User: The target is a heavy-metal-associated domain-containing protein from Marinilactibacillus.

Target sequence: MKQQLTIKGMKCEGCVNNVQQNLASISTVEKVSVDLDNQTADVDSLTGITEEEAQEALAATAYQVTAIQ

Starting nanobody, numbered sequentially along its chain: QVQLQESGGGLVQAGGSLRLSCAASGSISSFLLLGWYRQAPGKEREFVAGIDNRDRTYYADSVKGRFTISRDNAKNTVYLQMNSLKPEDTAVYYCAVRLQPEVIRVGGTLEPYYYWGQGTQVTVSS

Predicted structure:
Amino acid sequence: MKQQLTIKGMKCEGCVNNVQQNLASISTVEKVSVDLDNQTADVDSLTGITEEEAQEALAATAYQVTAIQ
Amino acid sequence: QVQLQESGGGLVQAGGSLRLSCAASGSISSFLLLGWYRQAPGKEREFVAGIDNRDRTYYADSVKGRFTISRDNAKNTVYLQMNSLKPEDTAVYYCAVRLQPEVIRVGGTLEPYYYWGQGTQVTVSS
Repeated sequence: MKQQLTIKGMKCEGCVNNVQQNLASISTVEKVSVDLDNQTADVDSLTGITEEEAQEALAATAYQVTAIQ
Repeated sequence: QVQLQESGGGLVQAGGSLRLSCAASGSISSFLLLGWYRQAPGKEREFVAGIDNRDRTYYADSVKGRFTISRDNAKNTVYLQMNSLKPEDTAVYYCAVRLQPEVIRVGGTLEPYYYWGQGTQVTVSS
């Protein structure tokens, strides 16, 4: 299932790598790519992820998931 | 390092049942996801069923209610019980494991690193 997350606080290339690594650590996530300019992450997962799961994956960070589509 | 070997495939009529087995050689005591994938001719490999290290189960919508994933820790084996089989279930079925949060970078994306079995053919005739 393909979803797009909107992530606030992602301002630099180091942020991109950090967000990618944390989201890819979710057990059911198959692919993660991040668009810094649009502040979005594209996530391909087995059965879909929830906003709560995405925010928990980023819990140790300053980044906030504001939408999941 | 782990090696996976599937068995239990074969030819069955629509409405029938098969049970696939996947035996792991090597330790899978520390795993993130154990799963079954399938690939039909001319199609991309797709997820079928998975079980995580907390025994939560995941199913593709197309198999929910018909397929059941389970595992036997003592035998280092994962199973897929396939009931009410349909011709569209015809595919090569692969066992796969994601051990820990190892990832590989493929261009601008991160993808999990899976160990894959060789596959077993399931053919469902009408």

Expert: All structures and binding outcomes here are computed predictions, not measurements.

User: What does the substitution L110I in the binder's CDR3 do?

Expert: It is predicted to be beneficial, and this candidate becomes the template. The starting design has no reliably placed complex, whereas I110 rests against target Q20 and Q21 on a helix and forms a backbone hydrogen bond with target V32 on a strand. A hydrophobic side chain plausibly suits the nonpolar stems of those glutamines, but without a starting pose to compare, the advantage over leucine is unexplained.

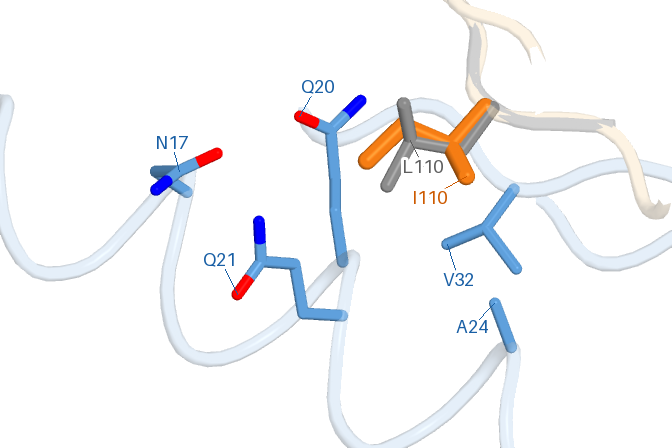
L110I is shown near target Q20, Q21 and V32, with the old side chain in gray, the new one in orange and target residues in blue. Only one of the repeated predictions is pictured each time, with dashes for its possible hydrogen bonds; some don't hold up in repeat predictions, and the text doesn't count them.

User: What about E102G, also in CDR3?

Expert: It is predicted to be neutral, so the template stays. Neither glutamate nor glycine makes a lasting contact with the target here, which may be why the charge is dispensable. Binder I110 gains packing against target A24, to no evident benefit.

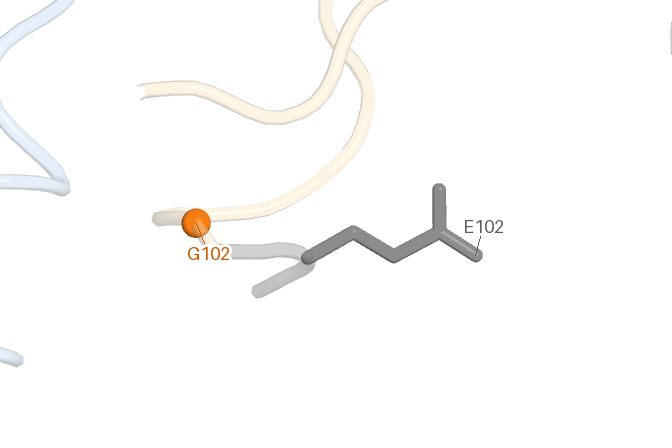
E102G is shown with the old binder laid onto the new pose and no target residue close enough to draw.

User: How does Y114L fare?

Expert: Predicted affinity is lower. In the template, Y114 of CDR3 lies against target E30 and hydrogen bonds to it. With leucine, the complex can no longer be modelled with confidence. Leucine keeps some hydrophobic bulk but has neither the ring nor the hydroxyl, so either loss could be responsible.

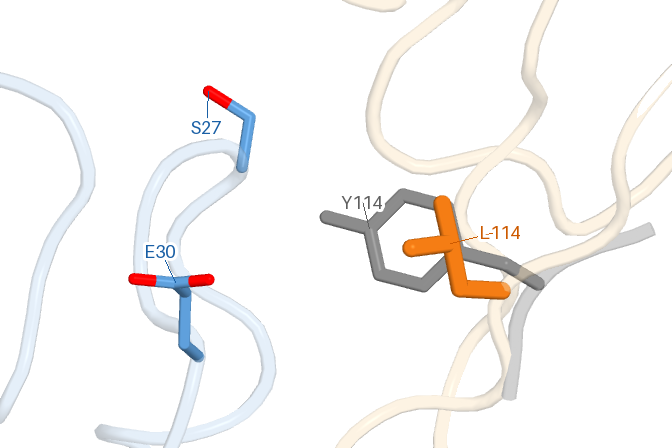
Y114L is shown with target S27 and E30.

User: And D52H in CDR2?

Expert: That is predicted to destabilize the complex greatly. Binder D52 only grazes target S27, which sits in a loop, yet with histidine the binder's placement becomes uncertain. So light a contact hardly explains so large an effect, though the ring may be too bulky for the space.

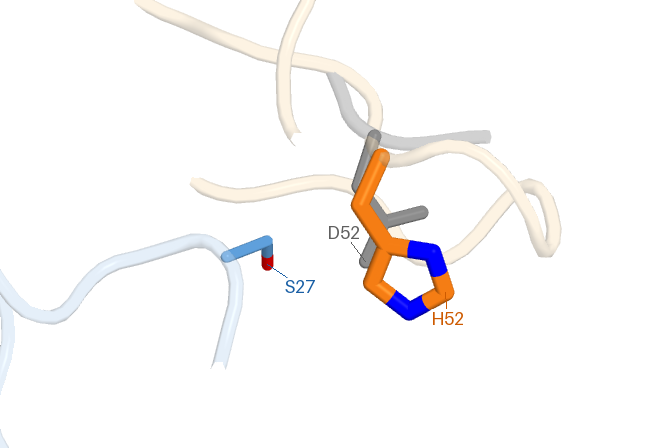
D52H is shown beside target S27.

User: What happens with Y58E, in the same CDR?

Expert: It is expected to hurt. Binder Y58 leans on target T28, and the glutamate candidate yields no dependable pose. A broad aromatic ring can cover a threonine, so a flexible, charged side chain is probably a poor replacement.

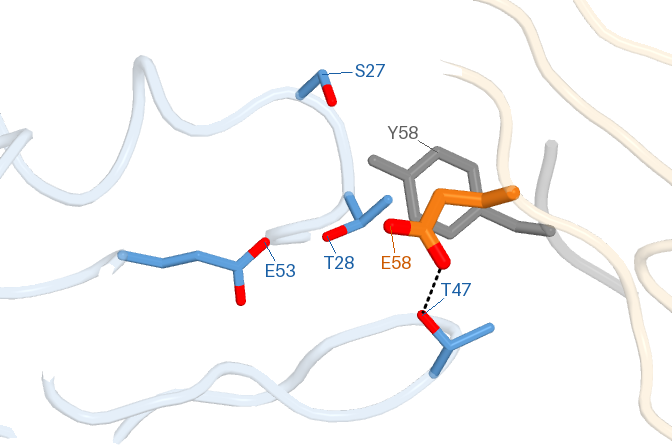
Y58E is shown with target S27, T28, T47 and E53.

User: Back in CDR3, what does G108R do?

Expert: Predicted affinity is about the same, and the substitution is not kept. Binder G108 hydrogen bonds through its backbone to target Q20. Arginine retains that bond and adds a salt bridge with target E13, a backbone hydrogen bond with target V34 and packing on target L36. Binder T109 also gains a hydrogen bond to target S33. The cost of ordering and desolvating a long, charged side chain may offset these additions.

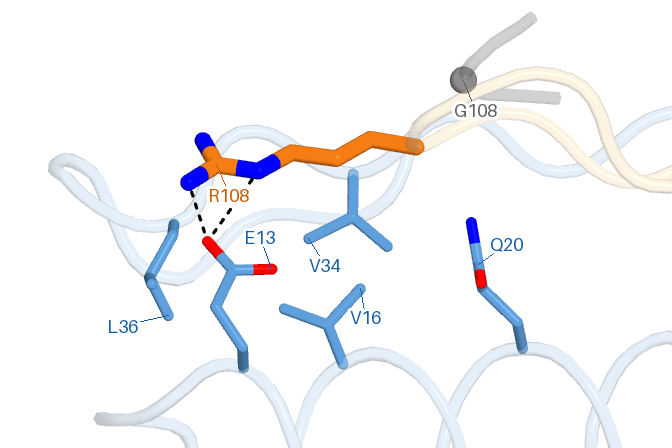
G108R is shown with target E13, Q20, V34 and L36.

User: What about Y114R?

Expert: This candidate is predicted to bind worse. Tyrosine's packing and hydrogen bond with target E30 give way to an unresolved binding mode, even though arginine could in principle pair with glutamate. Together with the leucine result, this suggests that the position needs tyrosine's particular combination of flat ring and polar tip.

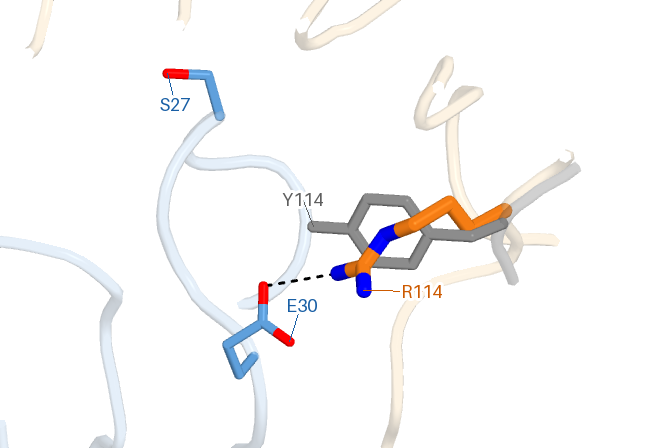
Y114R is shown with target S27 and E30.

User: And P112R, two residues earlier?

Expert: It is predicted to be deleterious. Binder P112 sits against target E30, while the arginine candidate has no trustworthy docked arrangement. A long side chain may not fit so close to the target's strand, whatever the attraction between the charges.

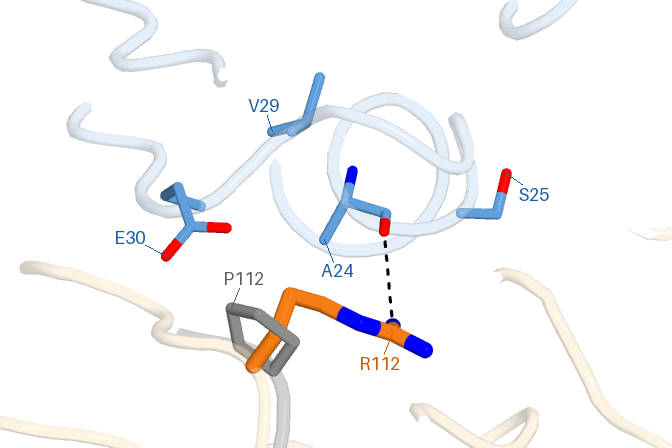
P112R is shown with target A24, S25, V29 and E30.

User: How does G108F compare with the template?

Expert: It is expected neither to help nor to hurt, so glycine stays. Phenylalanine preserves the backbone hydrogen bond to target Q20, and binder T109 again picks up a hydrogen bond to target S33. Glycine, arginine and phenylalanine all fare alike, suggesting that this position contributes mainly through its backbone.

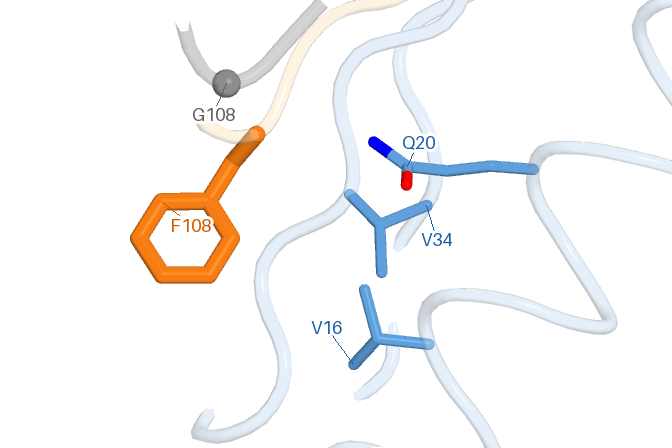
G108F is shown with target V16, Q20 and V34.

User: What does P112A do?

Expert: It is predicted to stabilize the complex greatly, and the template is now L110I/P112A. Alanine keeps proline's packing on target E30 and adds a hydrogen bond between the two backbones. Proline lacks an amide hydrogen, so replacing it probably lets CDR3 pair more fully with the target's strand. Arginine has that hydrogen too, which suggests that the side chain must also be small.

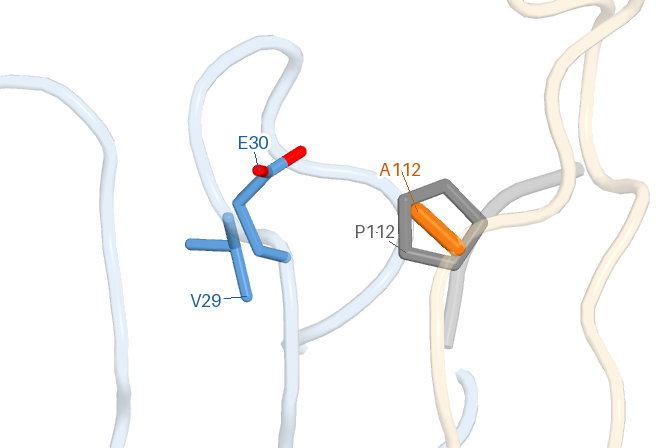
P112A is shown with target V29 and E30.

User: What about P101G, elsewhere in CDR3?

Expert: This candidate is predicted to bind better, making the template P101G/L110I/P112A. Neither proline nor glycine has a persistent target contact here. The changes appear at target S27, where binder L33 now packs and binder D52 both packs and forms a hydrogen bond. The effect is presumably indirect, with a more flexible CDR3 letting the other loops settle closer.

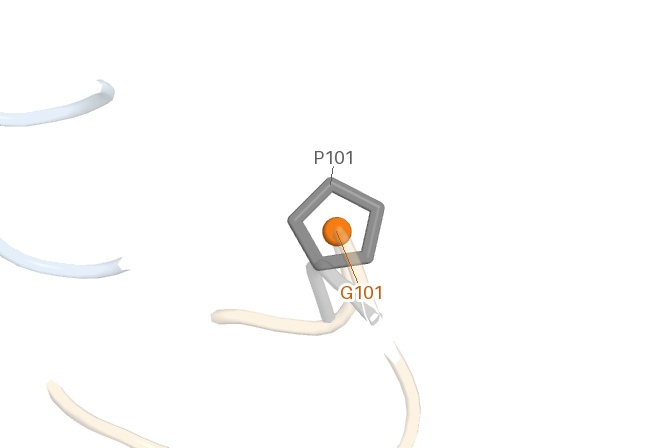
P101G is shown with no target residue near enough to draw.

User: How does D52H fare on this template?

Expert: Predicted affinity is lower. Aspartate's hydrogen bond and packing with target S27 shrink to a glancing touch from histidine, and binder L33 loses its contact with that serine. A short carboxylate is a good acceptor for a serine hydroxyl, while the larger ring may hold the surfaces apart, which would fit both results for this substitution.

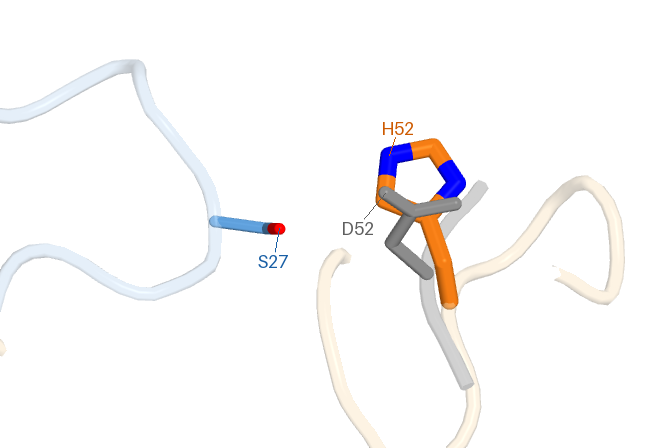
D52H is shown next to target S27.

User: And L33E in CDR1?

Expert: It is expected to hurt. Leucine lies against target S27, but glutamate scarcely reaches it. Binder Y37 also loses its packing on target L46, and binder Y114 its packing on target E30. Placing a charge at this hydrophobic position seems to disturb how the whole binder sits.

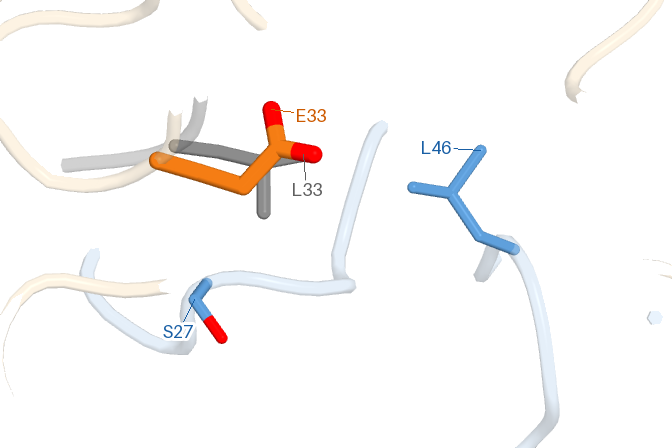
L33E is shown with target S27 and L46.

User: What happens with I110L, which restores the starting residue?

Expert: It is predicted to be beneficial, and the template becomes P101G/P112A. Leucine keeps the packing on target Q20 and Q21 and the backbone hydrogen bond with target V32. It gives up isoleucine's packing on V32, while binder T109 gains packing on target K31. The contacts do not clearly explain the reversal, but the preferred shape at 110 apparently depends on the rest of CDR3, which has since lost two prolines.

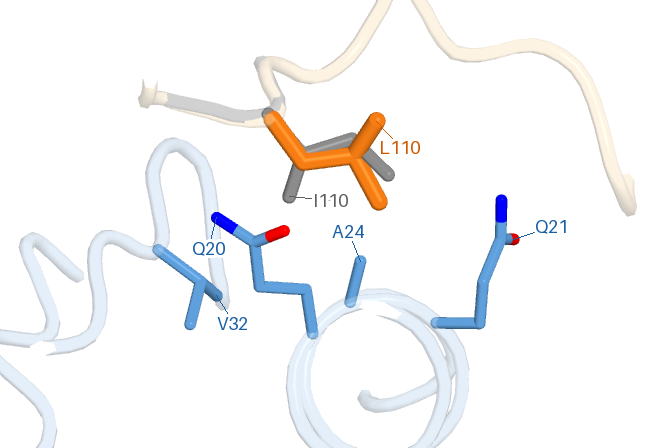
I110L is shown with target Q20, Q21, A24 and V32.

User: What does L32Y in CDR1 do?

Expert: This candidate is predicted to bind far worse. Leucine rests on target S27, and tyrosine touches both that residue and target S25. The wider contact does not account for the drop, though the larger, more polar ring may fit poorly where the target's helix runs into its loop.

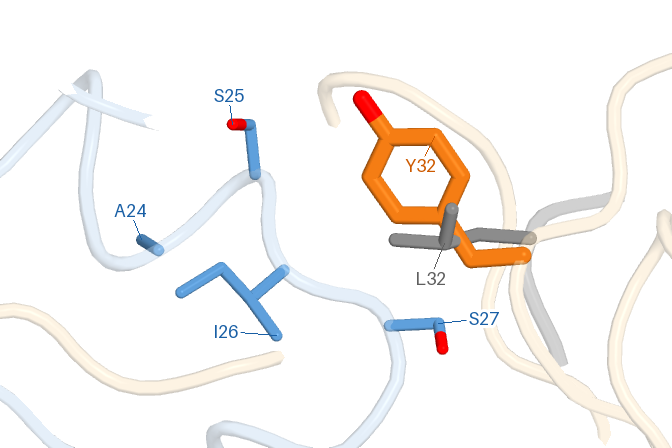
L32Y is shown with target A24, S25, I26 and S27.

User: And T109Y in CDR3?

Expert: It is predicted to be deleterious, so threonine stays. Binder T109 packs against target K31, and tyrosine extends that contact to target S33. No lost contact explains the result. Threonine's branched side chain favors an extended backbone, so it may better support pairing with the target's strand.

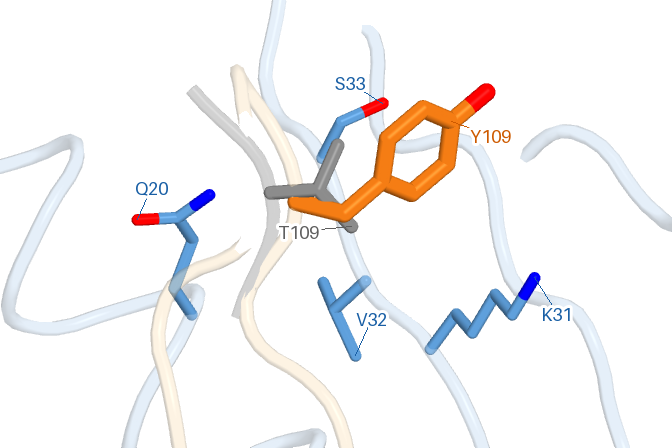
T109Y is shown with target Q20, K31, V32 and S33.

User: Which design is best overall?

Expert: It is P101G/P112A, which is predicted to bind far better than the starting nanobody and has a confidently modelled interface.

Final sequence: QVQLQESGGGLVQAGGSLRLSCAASGSISSFLLLGWYRQAPGKEREFVAGIDNRDRTYYADSVKGRFTISRDNAKNTVYLQMNSLKPEDTAVYYCAVRLQGEVIRVGGTLEAYYYWGQGTQVTVSS

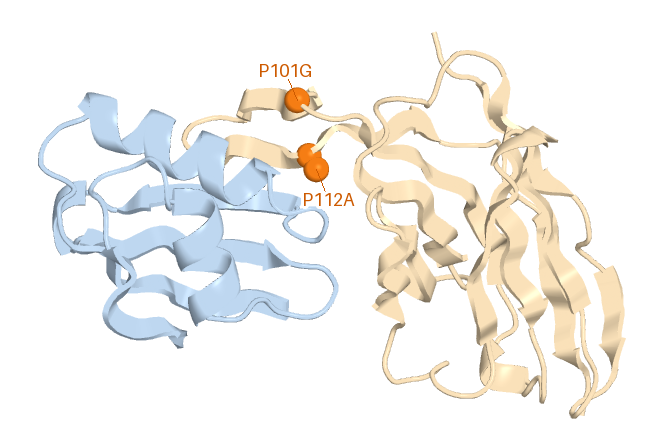
The whole final complex is shown with the target in pale blue, the binder in pale orange and the side chains that differ from the start as orange spheres.

User: What does this target want from a binder?

Expert: The predictions favor a CDR3 that pairs with the target's strand, through backbone hydrogen bonds from binder 110 to target V32 and binder 112 to target E30. They favor small alanine at 112, tyrosine at 114 against target E30, and threonine at 109 against target K31. Position 110 suits an aliphatic side chain against target Q20 and Q21, with leucine preferred in the final setting. Glycine at 101 appears to help indirectly, while 102 and 108 tolerate the changes tried.

Around the target's S27 and T28, the predictions favor leucine at binder 32 and 33, aspartate at 52 and tyrosine at 58. Other contacts in the final model are untested by substitution. Binder R98 hydrogen bonds to the backbone of target A24, I26, S27 and V29, binder R105 to target N17 and Q20, and binder E111 packs on target K31. In the framework, binder Y37 and F47 cover target L46, with F47 also reaching target T47.

The predictions disfavor proline at binder 101 and 112, arginine at 112 and 114, leucine at 114, glutamate at 33 and 58, and larger rings at 32, 52 and 109. Here, backbone pairing and close fit appear to matter more than extra bulk or opposite charge.